# Sequence variants of a minibinder against Csm2

The target is the CRISPR system Cms protein Csm2 from Spirochaetales.

Target sequence: MTDNNQGKAAWRAGYNQRPVQQAANLPSLPSLLTENGKLNAELFKEELLTQIAKAIQNVSKSQMRKVFDEVKRHKFALEAGQKWEDIYPQVLMQKAKISYLCKRKSEDNKIDESYYNNLKKLIFQLADDCRSAEAYKAYATFLEALYGYYYEIARRK

Starting binder sequence: QENEEFKEYLLEEMLEEAKDFLKYELKDDDDDDDDDDDDDDDVDVSEDDLKLFEKIIKEVVEDIQ

This is the structural model for those sequences.
């Protein structure tokens, strides 16, 4: 015994269809580390964080929380002495996870698809810049700041 | 640039946790998602979803710079 999903039935009626809202373009990102290997302060400019938050604002809060919490867990593991080589597969796994999420959203939720695509682009660019434990810690610190800006403007369910 | 042995190690590590990810992440992120296929009370990992995710994992590993 199966029920049709309520949203699916309303979707097929057609009269609830809305125009596809396109996300703002993702801005260019500074590197995670300066040439001296320190956290790059350019990542924390309010204008940049606000632009990125707008570009991903319709990604669900639960999904953003999962991304942030995972990266934060790995930051703590590195601070506790885990080797970068043991964390690196998880960085690649993050890329795979967001790619999968985007594929699912492109099939089911075209209204929000562009925001999930921006999140994928963001994660790919940052993950590709994570070449050391120090870069990953910078990535986690950046995501913490971004999450605060995102949370203020994120859509409610 | 990494040798093929290293990519093979990464692939094995990542594929091992693929099913667990699909089980736990889909379960926790279901409130306003458009996953509206069957009305299933628990999060089952379909063979099609697993194959798709494993394909994506392989692509990510192959694209390592």

All structures and binding effects described here are inferred by computation, and none has been measured.

## 1. L10A/D32V/V60E

The starting binder is the first reference, the best design so far against which a variant is judged. Its L10, in helix 1, packs against target Y88, P89 and L92. Loop residue D32 touches target K157, and V60, in helix 2, rests on target L92, K95 and A96.

For this variant, we would expect weaker binding than the reference's. A10 reaches only P89, V32 has no stable partner, and E60 forms a salt bridge with K95 but loses A96. The new ion pair probably cannot repay the lost hydrophobic packing, although the individual effects are not separable. The reference stands.

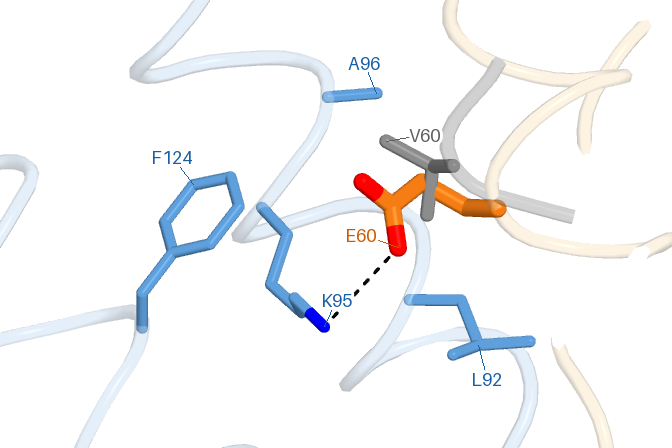
V60E beside target L92, K95, A96 and F124, with the old side chain in gray, the new one in orange and target residues in blue. These views use one predicted model apiece and draw its polar contacts as dashes; the description keeps to bonds found in a majority of the models.

## 2. D36P

Binder D36 lies in the long acidic loop between the helices and has no lasting contact with the target.

This mutation leaves predicted binding essentially where it was. P36 is equally detached, so removing a charge and stiffening the backbone here seem to matter little. It is not retained.

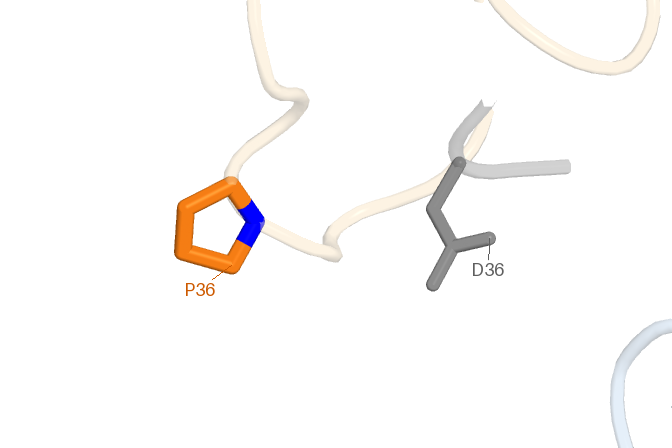
D36P, with the old binder laid onto the new pose and no target residue near enough to draw.

## 3. E17Q

In helix 1 of the binder, E17 hydrogen-bonds to target Q90.

With E17Q in place, the binder is predicted to outbind the reference. Q17 only grazes Q90 and M93, while binder E25 gains a salt bridge with target K97 and binder L26 settles against target Y100. The local contacts do not explain the gain, but a neutral amide may be cheaper than a carboxylate to shield from water near M93. This variant becomes the reference.

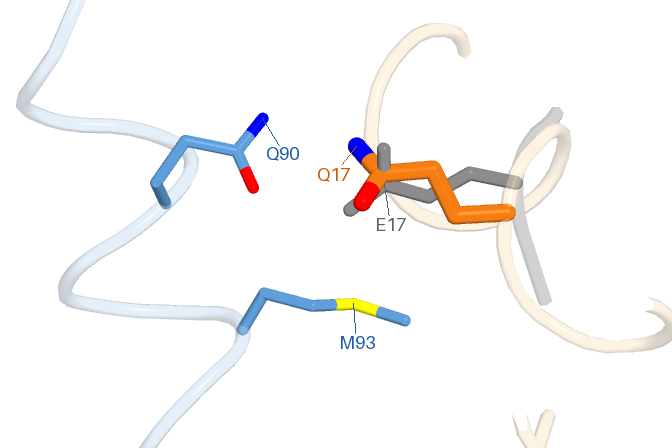
E17Q beside target Q90 and M93.

## 4. Q17E/K27Y/D42K

Binder Q17 lightly touches target Q90 and M93. In the loop, K27 makes a backbone hydrogen bond with target K66, and D42 has no regular partner.

In the model, these mutations make the binder bind worse. E17 still only grazes its neighbours, neither Y27 nor K42 holds a contact, and binder E25 also loses its backbone bond to K66. Undoing the favorable E17Q plausibly contributes, as may the looser hold on K66. The reference keeps Q17.

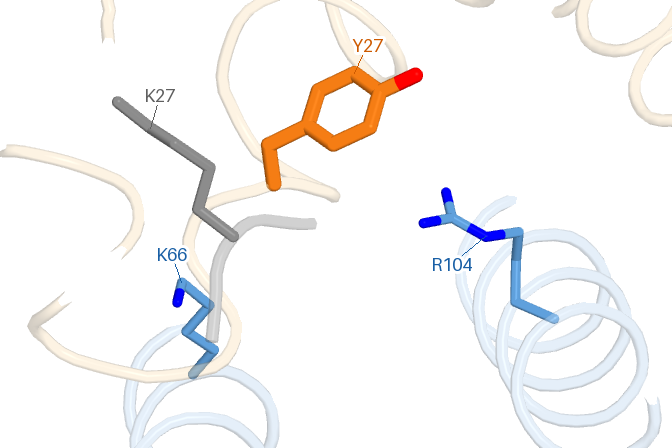
K27Y with target K66 and R104.

## 5. L22F/E25R/I56M

In binder helix 1, L22 packs against target Y100, while E25 has its backbone bond to K66 and salt bridge with K97. In helix 2, I56 covers target A96, S99, Y100 and K103.

Binding of this variant is expected to fall below the reference's. F22 and M56 keep the same partners, but R25 loses the salt bridge and brings a positive charge close to K66. The pose shifts, separating binder L10 from target Y88 and binder L26 from Y100. Charge reversal among lysines is a likely cause, though the other mutations may also displace the helices. None is kept.

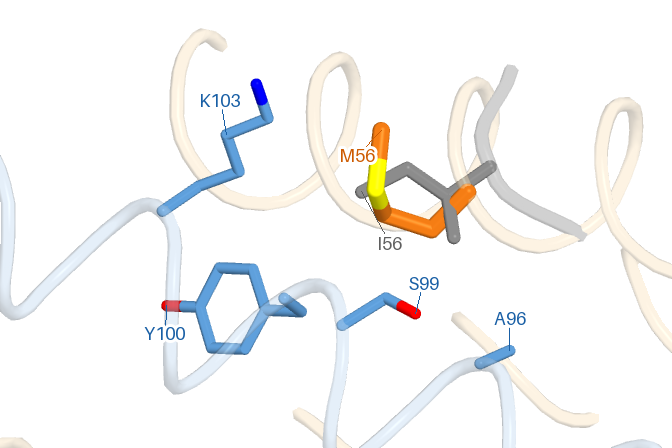
I56M against target A96, S99, Y100 and K103.

## 6. D32E

In the current reference, the binder's loop residue D32 has no persistent target contact.

Lengthening it to glutamate moves predicted binding in neither direction. E32 keeps the charge and likewise finds no partner, as would be expected of a position left in solvent. The reference is unchanged.

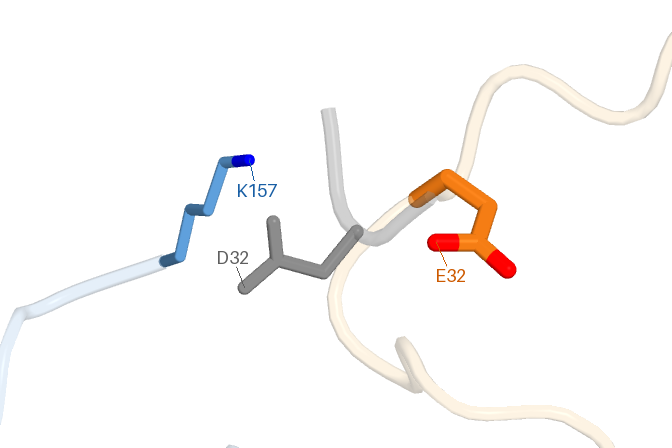
D32E with target K157.

## 7. D29T

D29, earlier in the same binder loop, brushes target S60 and S62.

With D29T in place, the modelled binder roughly matches the reference. T29 gives up these faint contacts, which suggests that they contribute little. D29 stays.

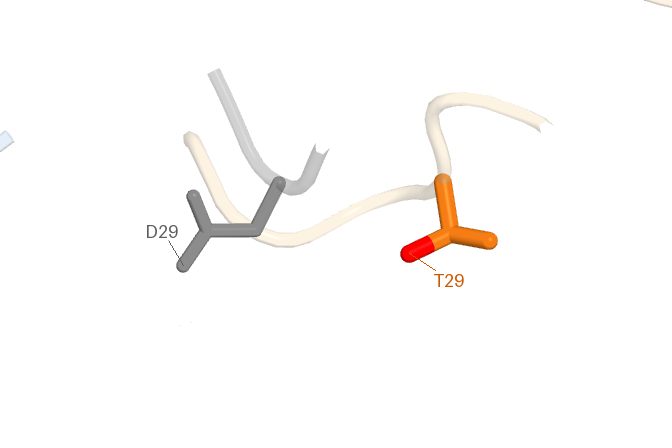
D29T, with the old binder superposed on the new pose and no target residue close enough to show.

## 8. M14F/Q17Y/I64M

Binder M14, in helix 1, lies against target L92 and M93, and Q17 skims Q90 and M93. Near the binder's C-terminus, I64 touches L92.

Together these mutations are predicted to make binding far worse. F14 additionally reaches target P89 and M64 reaches Y88, but Y17 has no stable contact. The binder also loses the packing of L10 on Y88 and of L26 on Y100, along with the bridge from E25 to K97. Rigid aromatic rings may prevent helix 1 from seating properly, though no single mutation can be blamed. The variant is discarded.

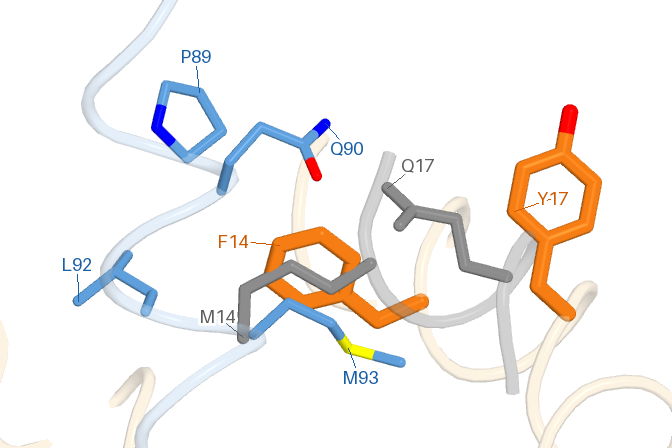
M14F and Q17Y facing target P89, Q90, L92 and M93.

## 9. L26I

At the start of the binder loop, L26 packs against target Y100 and makes a backbone hydrogen bond with target Q63.

For the L26I variant, we would expect binding on par with the reference's. I26 retains Y100 and adds target L101, but the bond to Q63 disappears. The gain and loss may cancel, and L26 is kept.

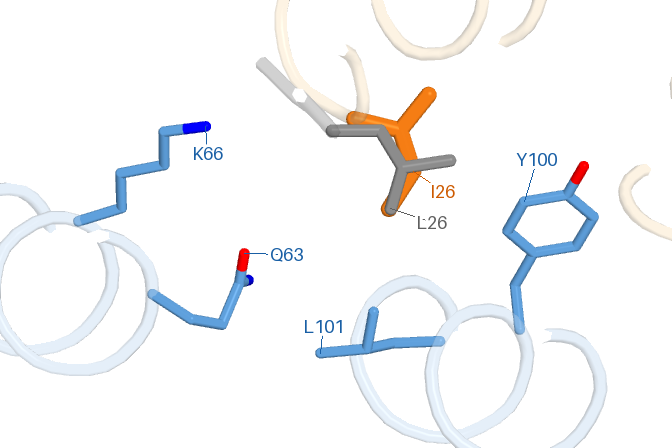
L26I among target Q63, K66, Y100 and L101.

## 10. D32E/L52E/I64V

Binder D32 is free of the target, L52 in helix 2 lies against target Y100 and K103, and I64 touches target L92.

This combination pushes predicted binding upward. E52 preserves both packing contacts and adds a salt bridge with K103, despite the nearby negative charge of target E107. V64 still touches L92, and E32 remains free. In binder helix 1, Y9 gains a hydrogen bond to the backbone of target E85, E13 meets P89, and Q17 bonds to Q90.

Glutamate plausibly suits position 52 because its methylenes can pack while its carboxylate pairs with lysine. D32E alone was neutral, but the effects of L52E and I64V cannot be separated. All three pass into the new reference.

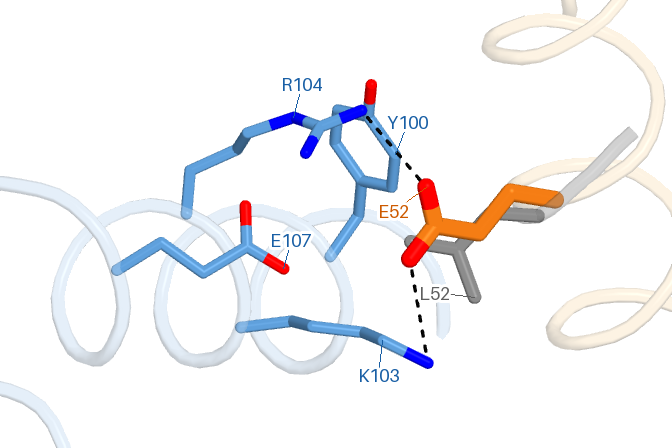
L52E beside target Y100, K103, R104 and E107.

## 11. E25A

Binder E25 forms a salt bridge with target K97 and a backbone bond with K66, while lying close to the like-charged target E70.

With E25A in place, the binder is predicted to underperform the reference. A25 makes only a backbone bond, now to target Q63, and binder Y9 and E13 lose their contacts around target E85 and P89. The salt bridge seems to be worth more than relief from E70, and may help position the whole helix. E25 is retained.

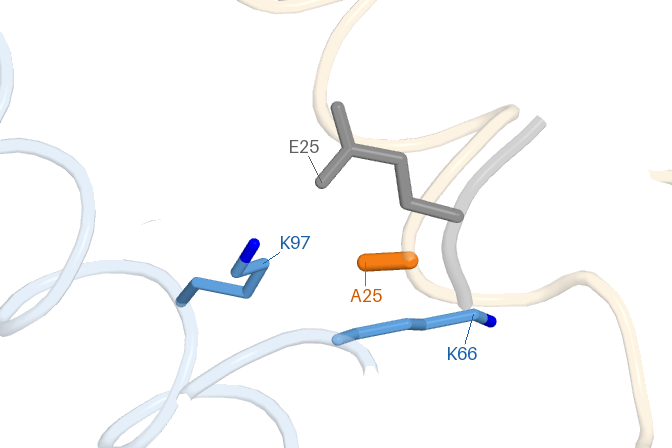
E25A with target K66 and K97.

## 12. V60I

V60, in binder helix 2, packs against target L92, K95 and A96.

By computation, V60I makes the binder bind no differently. I60 touches the same residues, so the site apparently accepts an extra carbon without rewarding it. The reference keeps valine.

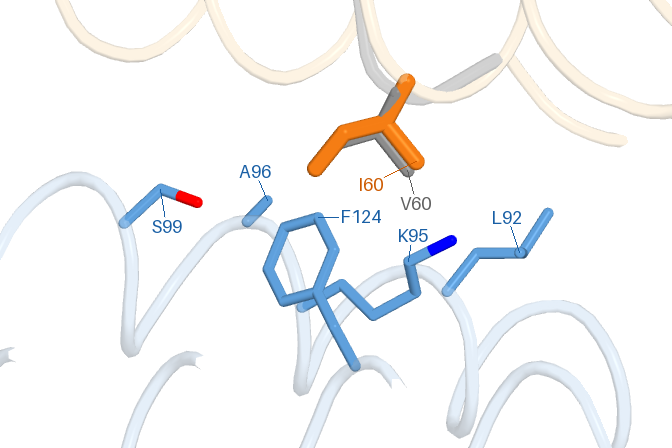
V60I with target L92, K95, A96, S99 and F124.

## 13. E25Y/D29E/V60I

Binder E25 engages target K66 and K97, D29 grazes target S62, and V60 sits on target L92, K95 and A96.

For this variant, predicted binding is weaker than the reference's. Y25 packs against K97 but cannot form a salt bridge, E29 brushes target Q63, and I60 keeps valine's partners. Binder Y9, E13 and L26 lose contacts with target E85, P89 and Q63, respectively. Since V60I alone was neutral and E25A was unfavorable, losing the carboxylate at 25 is the likeliest cause. The reference stands.

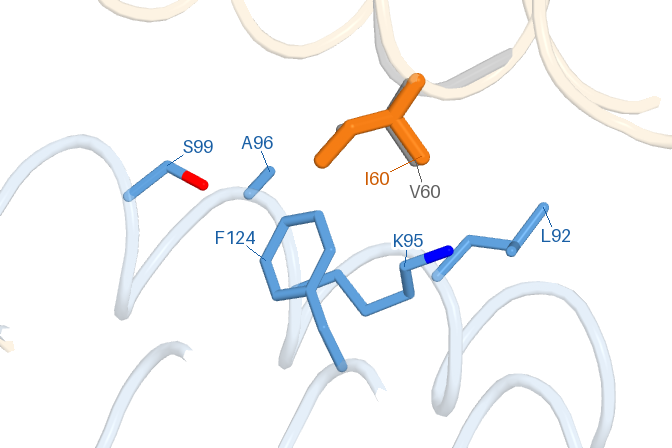
V60I in this variant, surrounded by target L92, K95, A96, S99 and F124.

## 14. D29E

Here the binder's D29, in marginal contact with target S62, is mutated alone.

D29E leaves computed binding about level. E29 makes a backbone hydrogen bond with S62, and binder E25 no longer lies close to target E70, but neither change brings a clear benefit. This further implicates E25Y in the preceding variant. D29E is not adopted.

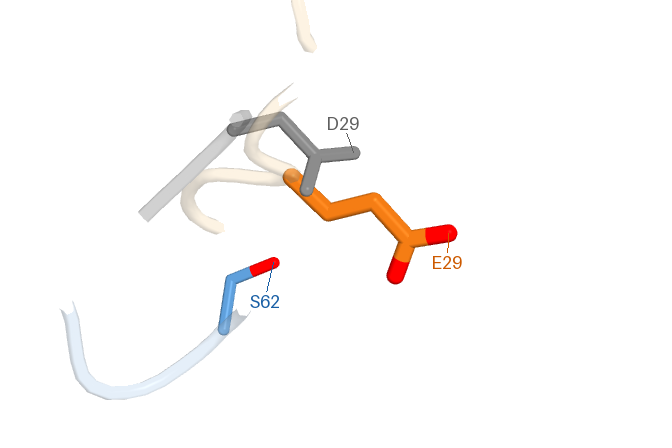
D29E next to target S62.

## 15. Q65N

Q65, the binder's last residue, has no sustained contact with the target.

With Q65N in place, the binder is expected to match the reference. The shorter amide just reaches target R131, probably too lightly to matter at a flexible terminus. Q65 remains.

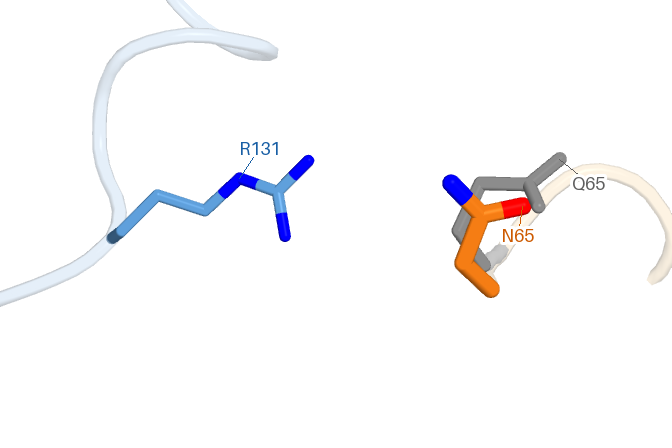
Q65N near target R131.

## 16. E13K/L26H/V60W

Binder E13 rests on target P89, L26 engages target Q63 and Y100, and V60 packs against target L92, K95 and A96.

These mutations make predicted binding much worse. The model finds no reliable placement for the binder, so new contacts cannot be assigned. Tryptophan may be too large for a site that accepts valine and isoleucine, but the charge reversal at 13 and the more polar residue at 26 could also contribute. The variant is not kept.

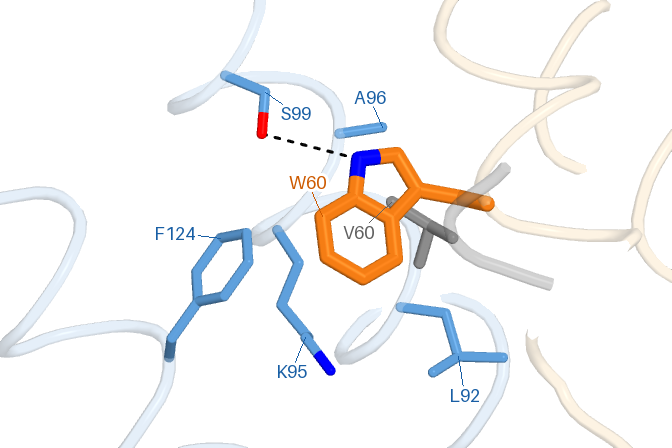
V60W with target L92, K95, A96, S99 and F124.

## What the predictions favor

The best design overall is variant 10, which carries E17Q/D32E/L52E/I64V relative to the start. It is predicted to bind better than the starting binder, and its interface is modelled with confidence.

Final binder sequence: QENEEFKEYLLEEMLEQAKDFLKYELKDDDDEDDDDDDDDDDVDVSEDDLKEFEKIIKEVVEDVQ

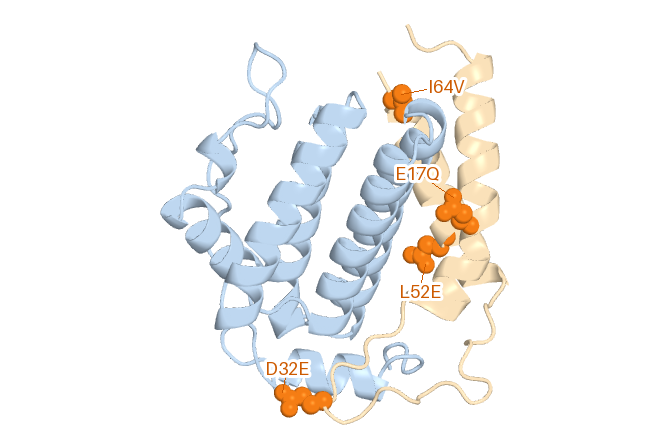
The final complex, with the target in pale blue, the binder in pale orange and side chains that differ from the start as orange spheres.

The predictions favor a hydrophobic face laid along the target's helical surface from Y88 to Y100. Binder F6, L10 and M14 cover Y88, P89, L92 and M93, while F21, L22 and L26 meet K97 and Y100. From helix 2 and the tail, F53, I56, I57, V60 and V64 complete the packing. Position 60 suits valine or isoleucine, and position 26 leucine or isoleucine. Several of these residues, including F53, are never mutated, so their importance is inferred from contacts alone.

Around this face, the models favor neutral glutamine at binder position 17, beside target Q90, and glutamate at 25, paired with target K97. Glutamate at 52, paired with target K103, also fits, although it is never tested alone. Binder Y9 and E13 hold the region around target E85 and P89, and the loop from L26 to D30 adds polar contacts with target S60, S62, Q63, K66 and K105. Binder positions 29, 32, 36 and 65 tolerate the single mutations tried, without benefit.

The clearest change to avoid is removal of the negative charge at binder position 25. With less certainty, because these mutations occur only in combination, the predictions also disfavor shrinking L10, placing a charge at 60, and introducing large aromatic side chains at 14, 17 or 60.